Minibinder swaps against a Mucoromycotina thioredoxin-like protein

The target is a thioredoxin-like protein from Mucoromycotina.

Target sequence: MSIFSWFSTSPSSPSDADDVTKKDTCYHIEGFLSCSYFHTATEAADRLSVKYPNVKVDVSAYTKQQWPERSSELRKEFNTQHRTSPFIYEGCSAGQQNVVGGYSEFAKLIKATYKVNVPRD

Starting binder: MEFTPEEFREAYRDFERFREEHEDELRRNGLSRREIDSFFEAFRRFIRAVLDGGGSSPRYRFRLHLRQ

The two are predicted to dock like this:
Amino acid sequence: MSIFSWFSTSPSSPSDADDVTKKDTCYHIEGFLSCSYFHTATEAADRLSVKYPNVKVDVSAYTKQQWPERSSELRKEFNTQHRTSPFIYEGCSAGQQNVVGGYSEFAKLIKATYKVNVPRD
Amino acid sequence: MEFTPEEFREAYRDFERFREEHEDELRRNGLSRREIDSFFEAFRRFIRAVLDGGGSSPRYRFRLHLRQ
Repeated sequence: MSIFSWFSTSPSSPSDADDVTKKDTCYHIEGFLSCSYFHTATEAADRLSVKYPNVKVDVSAYTKQQWPERSSELRKEFNTQHRTSPFIYEGCSAGQQNVVGGYSEFAKLIKATYKVNVPRD
Repeated sequence: MEFTPEEFREAYRDFERFREEHEDELRRNGLSRREIDSFFEAFRRFIRAVLDGGGSSPRYRFRLHLRQ
């Protein structure tokens, strides 16, 4: 549409935390459909993107049968030992993405960054 | 298969219709009747878990990977 969003100057709070929450942020949540932690992570991310319009969420779901192979690909791509569902990473550009981990790490990260409540398991 | 947030919300509203629209694709990917039933049961539970909590954001994108 317009380039307005690139030059947008909202009236800002004096808080540095609010300034961080106004930057474009992308979360990627991958996991298998029947995993309860995957459901909880996607619910938490959905709530976050509703509250903070600069947060984008990309969810990729797999069957449990597919997950071991996908998990292996993710471990190789990010050079990490995380093998469980969900596998969560952040970054809006492919060359600039970092692993967050599973639900526990994601919940801790977003509670600290955005002052939000998260679903409990 | 990829779903927009609107399609995801439509699946929540009318799951039977959503299943009818997508079941043929699962068959083409080689899933048996039992695998298809299990998939849609799991998917229904997933949609309810996510959307019962407050609704879906337009900045939320969902992909379902069905190959293999």

All structures and binding outcomes here are predicted, not measured.

1. If L64V were made, binding would probably be about the same. Binder L64, on the strand, rests against target L33 and A61, while the shorter valine only grazes A61. That lost packing appears to cost little, and the starting binder remains the working design.

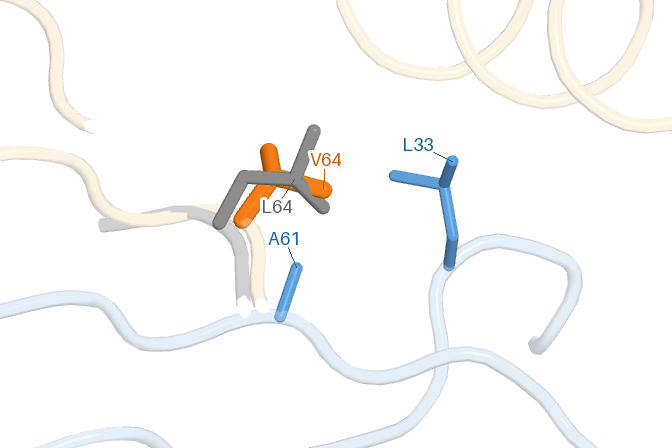
L64V beside target L33 and A61, with the old side chain in gray, the new one in orange and target residues in blue. These views use one predicted model apiece and draw its polar contacts as dashes; the text counts only contacts that most of the models share.

2. When you put R61K+R63K+R67F into the binder, predicted affinity roughly holds. Binder positions 61 and 63 pair with a target strand through backbone hydrogen bonds, which may explain why lysine is tolerated. The bonds to target V59 and A61 survive, although K61 loses the one to target V57. Binder L66 takes over from position 67 in bonding to target Q66.

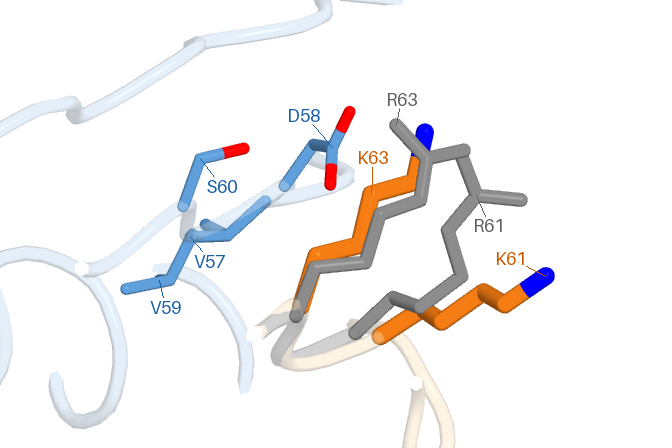
R61K+R63K with target V57, D58, V59 and S60.

3. For S56D+F62R, predicted binding is lower. Binder S56 only brushes target D46, whereas F62 lies against target V59 and A61. The variant cannot be placed reliably. A charge facing those nonpolar residues is a plausible cause, but neither swap is tested alone.

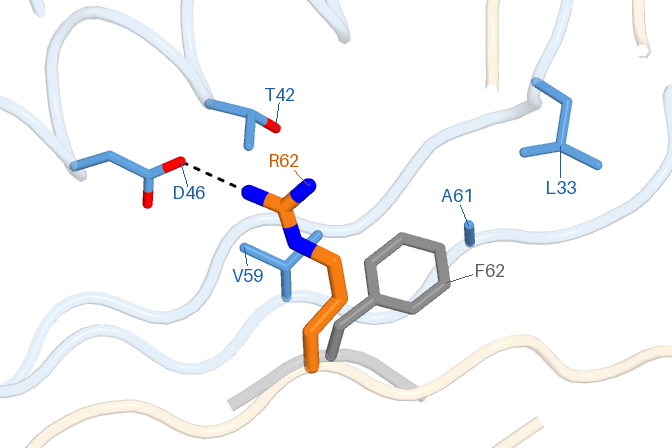
F62R with target L33, T42, D46, V59 and A61.

4. Given F39S+S57V+H65L, binding is expected to be diminished. In the working design, F39 touches target L33, S57 hydrogen-bonds to target D46 and S49, and H65 sits against target S60 and Y62. The swaps remove two rings and the hydroxyl at 57, and with no dependable pose the loss cannot be traced to any one of them.

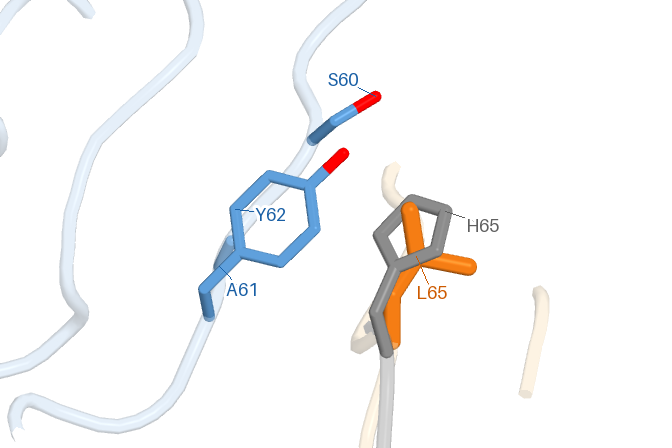
H65L with target S60, A61 and Y62.

5. Adding A49T+S57D+R59M should make binding little different. The binder shifts, taking position 49 from target H39 to D46 and R47. Binder D57 trades the serine's hydrogen bonds for a salt bridge with target K56, while M59 keeps none of the arginine's contacts. The gains may offset the losses, and the swaps are not kept.

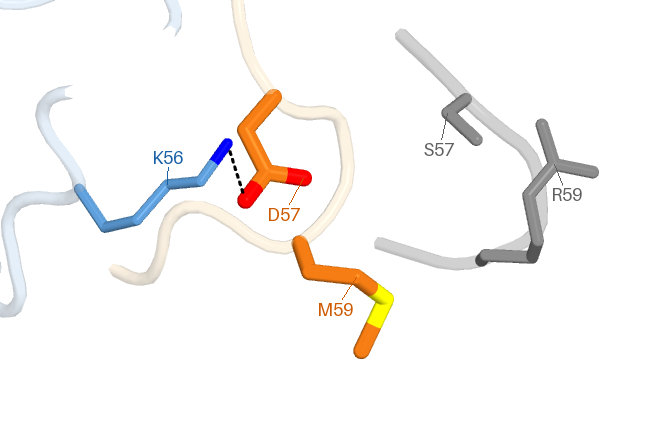
S57D+R59M near target K56, with the old binder laid onto the new pose.

6. If F46M+Y60D+F62R were made, binding would probably be severely compromised. The binder's original aromatic residues cover a largely nonpolar surface that includes target L33, F38, V57, V59 and A61. No reliable pose emerges without them, plausibly because charged replacements suit that surface poorly.

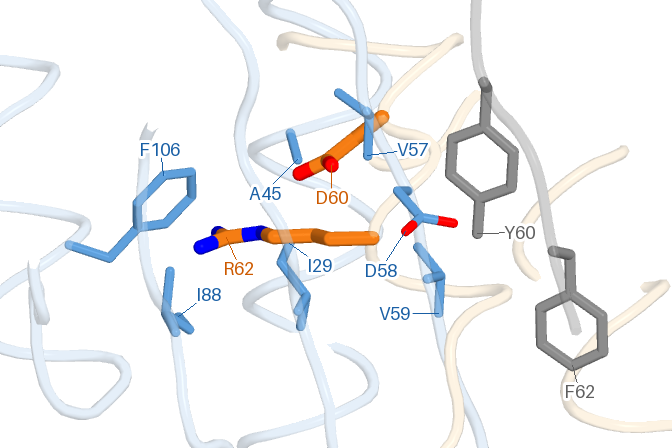
Y60D+F62R laid onto the earlier pose, with target residues including A45, V57, D58 and V59.

7. When you put A42I into the binder, predicted affinity rises sharply. Alanine, on the binder's third helix, has no lasting target contact, but isoleucine reaches F38, H39 and T42 on a target helix. The pose shifts, bringing binder L31 and E35 against target L33. The larger hydrophobic side chain probably fills a gap between the helices. This variant becomes the working design.

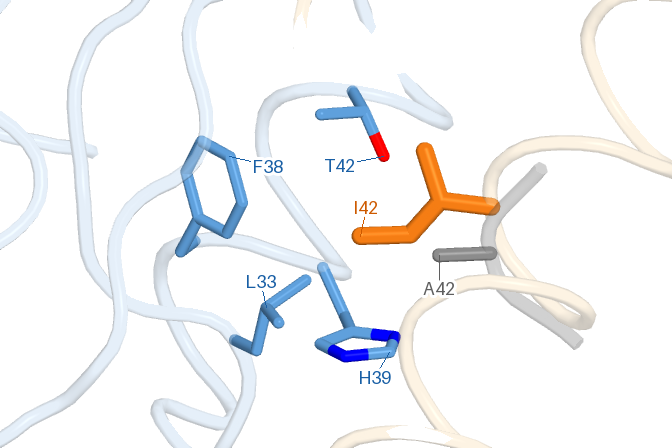
A42I with target L33, F38, H39 and T42, the old binder laid onto the new pose.

8. For T4S+Y60S+R61G, computed binding is about steady. Binder position 4 has no stable contact either way. S60 gives up the tyrosine's packing against target S49 and V57 but bonds to the V57 backbone. Binder G61 loses a salt bridge to target D58 yet preserves the strand pairing, suggesting that the backbone matters most there. The working design is unchanged.

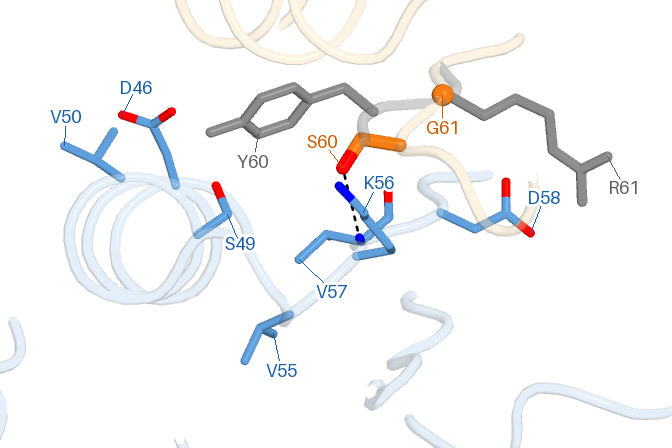
Y60S+R61G with target residues including D46, S49, V57 and D58.

9. Given Y60I+F62I, binding is expected to improve. Binder I60 stays against target V57 but drops the tyrosine's hydrogen bond to target S49, and I62 only skims target V59. Meanwhile binder F46 gains contact with target A45. Isoleucine favors strands and is smaller than either ring, so the pair may steady the strand and let F46 settle. Both swaps join the working design.

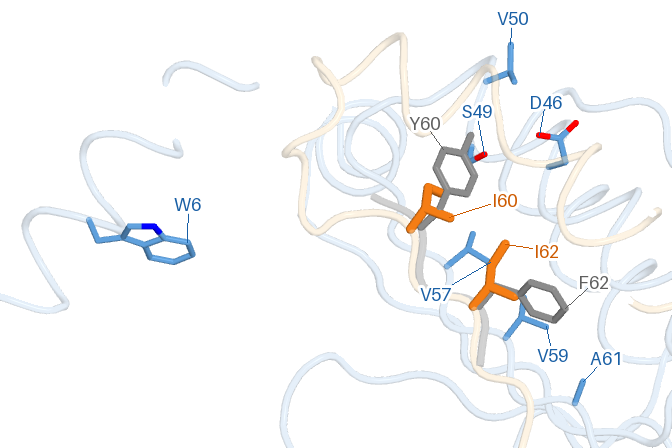
Y60I+F62I with target residues including S49, V57, V59 and A61.

10. Adding E41R+F46M+I60Y should make binding much weaker. Binder F46 now spans target T42, A45, D46, V57 and V59, of which methionine retains only T42 and V59. Binder R41 largely loses the glutamate's contact with target H39. The restored Y60 adds contacts with target D46 and S49, but these do not rescue the combination.

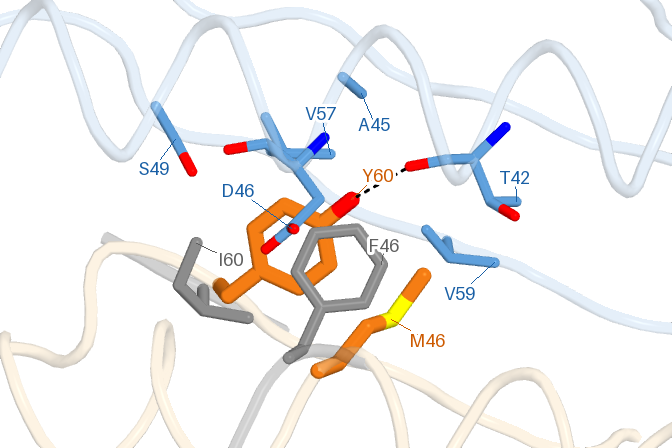
F46M+I60Y with target T42, A45, D46, S49, V57 and V59.

11. If F46A+R59K were made, binding would probably be badly compromised. Alanine only grazes target D46, vacating the ring's place between the target's helix and strand, and the pose shifts. Binder K59 keeps target K56 and V57 but loses S49 and P53. The missing ring is a likely contributor, though the lysine may share responsibility.

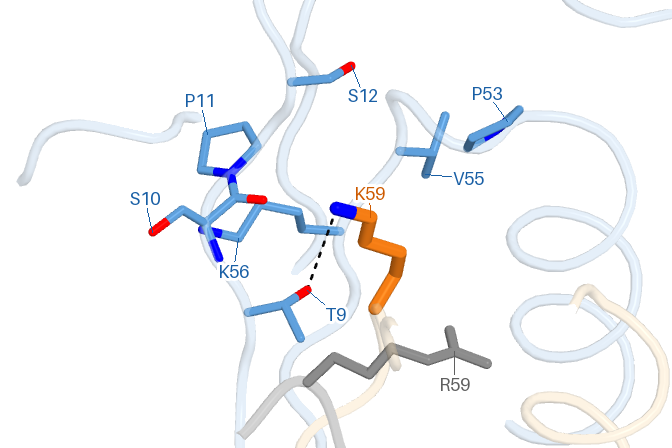
R59K with target residues including P53, V55 and K56.

12. When you put R45M+F46M into the binder, modelled affinity falls. Binder R45 hydrogen-bonds to target T42 and lies along the acidic E43 and D46, a reasonable setting for a positive charge. Methionine there loses the bond and the D46 contact. Binder M46 reaches only target V59, so both positions engage less of the target helix.

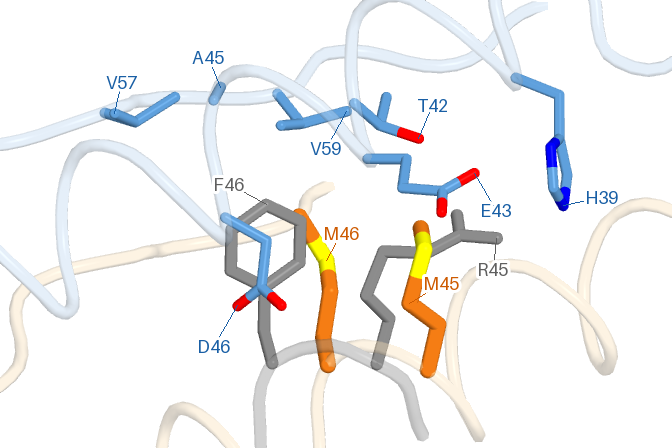
R45M+F46M with target residues including T42, E43, D46 and V59.

13. For I62T, predicted binding is far lower. Threonine actually meets target V59 more fully than isoleucine does, and binder R59 loses some packing against target S49, so the contacts do not explain a drop this large. One possibility is that a hydroxyl is costly to bury beside valine.

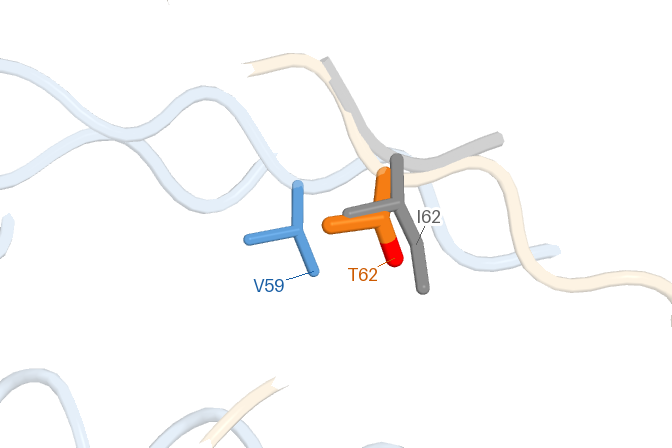
I62T beside target V59.

14. Given F46M alone, binding is expected to be diminished. Methionine keeps target T42, D46 and V59 but misses A45 and V57, and binder I60 also slips off target V57. With the swap isolated, the likely lesson is that a flexible hydrophobic chain fills this site less well than a broad, rigid ring.

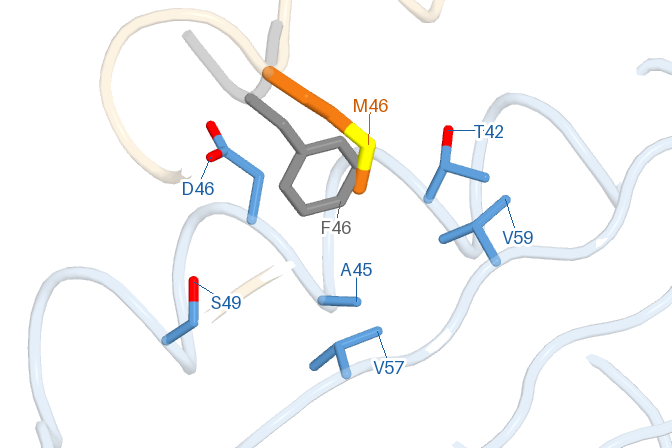
F46M with target T42, A45, D46, S49, V57 and V59.

15. Adding S38G+G53S+R67P should make binding tighter. Binder G38 gives up the serine's hydrogen bonds to target L33 and H39, and position 53 has no lasting contact before or after. P67 exchanges a backbone bond to target Q66 for packing against target T63. Proline may stiffen the tail, but the contacts offer no clear explanation and no swap is isolated. All three enter the working design.

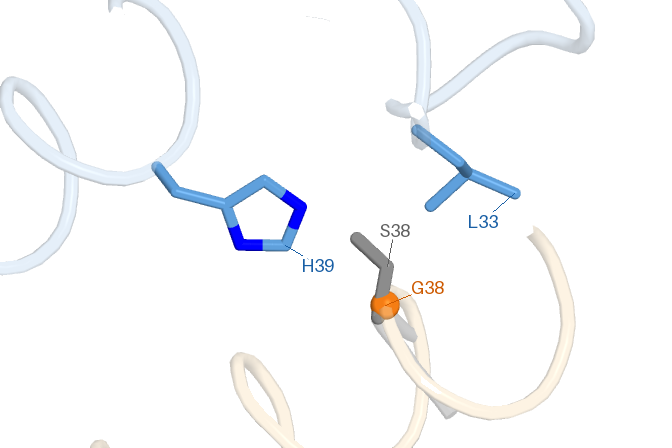
S38G beside target L33 and H39.

16. If R45V+I60F were made, binding would probably suffer greatly. Binder V45 loses the hydrogen bond to target T42 and touches only target D46. F60 spreads over target T42, A45, D46, V57 and V59, the patch that binder F46 occupies in the working design. The pose shifts and binder F39 leaves target L33. Competition between the rings could contribute, as could the missing arginine.

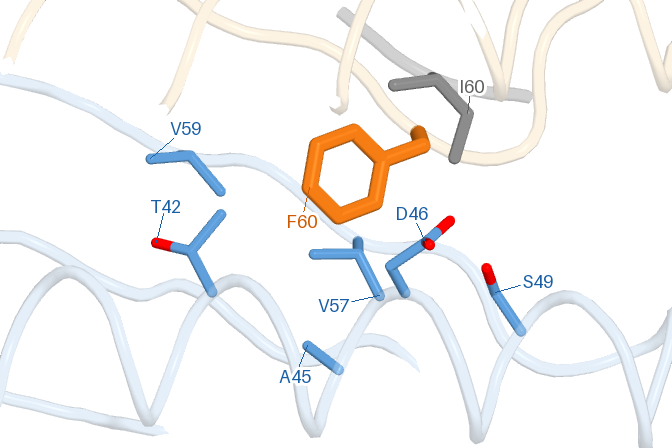
I60F with target T42, A45, D46, S49, V57 and V59, the old binder laid onto the new pose.

17. When you put L31A+R59K+R61I into the binder, predicted affinity falls steeply. Binder A31 no longer reaches target T63, and K59 again loses target S49 and P53. I61 preserves the backbone pairing and touches target D58. The lost contacts point toward binder positions 31 and 59, without separating their effects.

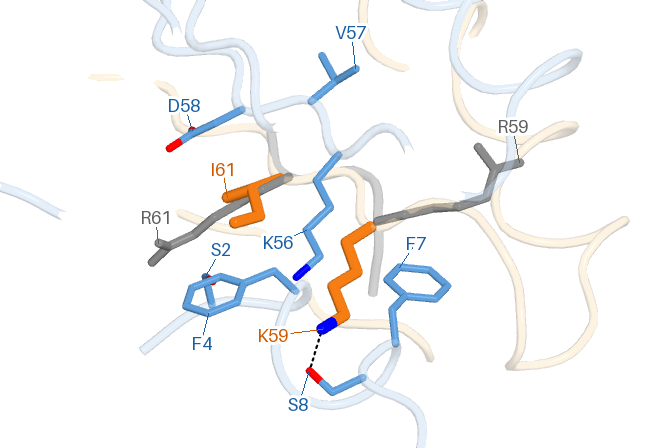
R59K+R61I with target residues including K56, V57 and D58, the old binder laid onto the new pose.

18. For D52R, modelled binding is essentially steady. Neither side chain at this binder helix position makes a lasting target contact, which probably explains why reversing the charge matters so little. The swap is not carried forward.

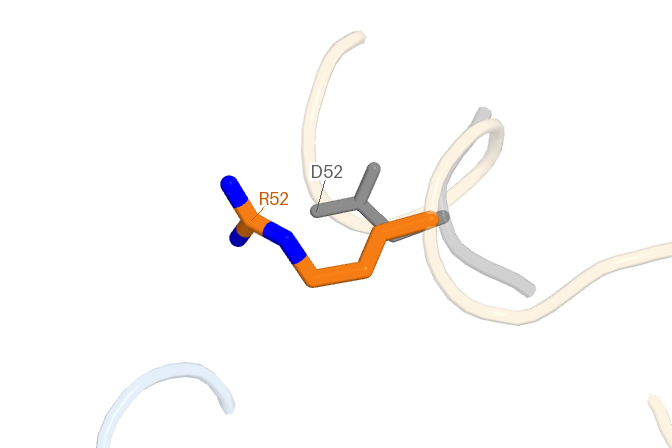
D52R, with no target residue close enough to be drawn.

19. Given F39V, binding is expected to be diminished. Valine still touches target L33, but the pose shifts: binder I42 loses target F38 and H39, and binder R34 loses its packing against target S34. New contacts with target I3 and W6 do not compensate. The phenylalanine may help seat the whole helix.

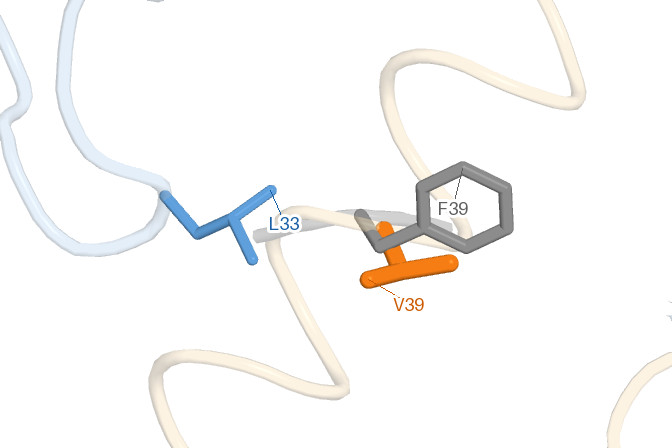
F39V beside target L33, with the old binder laid onto the new pose.

The best design overall is variant 15, which carries S38G+A42I+G53S+Y60I+F62I+R67P. It has a confidently modelled interface and is predicted to bind far better than the starting binder.

Final binder: MEFTPEEFREAYRDFERFREEHEDELRRNGLSRREIDGFFEIFRRFIRAVLDSGGSSPRIRIRLHLPQ

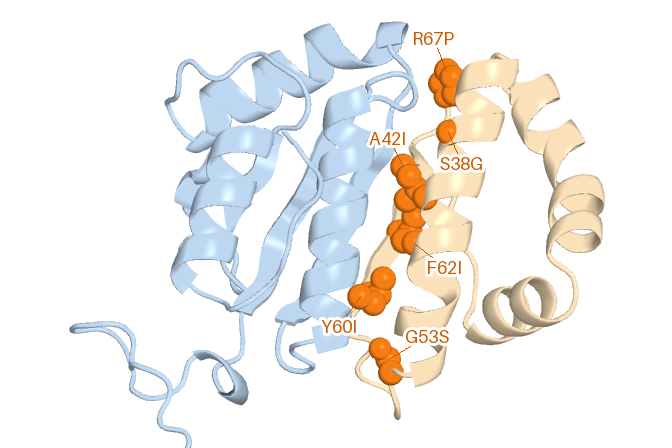
The final complex, with the target in pale blue, the binder in pale orange and side chains that differ from the start as orange spheres.

Against this target, the predictions favor a binder helix anchored by hydrophobic side chains, next to a strand that pairs with target V57, V59 and A61. On the helix, they prefer isoleucine at 42 against target F38, H39 and T42, phenylalanine at 46 between the target's helix and strand, and phenylalanine at 39 beside target L33. On the binder strand, they favor isoleucines at 60 and 62 as a pair, while 61 and 63 appear to work mainly through their backbones. Binder R45 and R59 look worth keeping, though neither is changed alone and one variant lacking R59 holds level.

The predictions argue against shrinking binder F39 or F46 and against a polar or charged residue at 62. Less certainly, they also disfavor a phenylalanine at 60 that reaches into the site held by binder F46.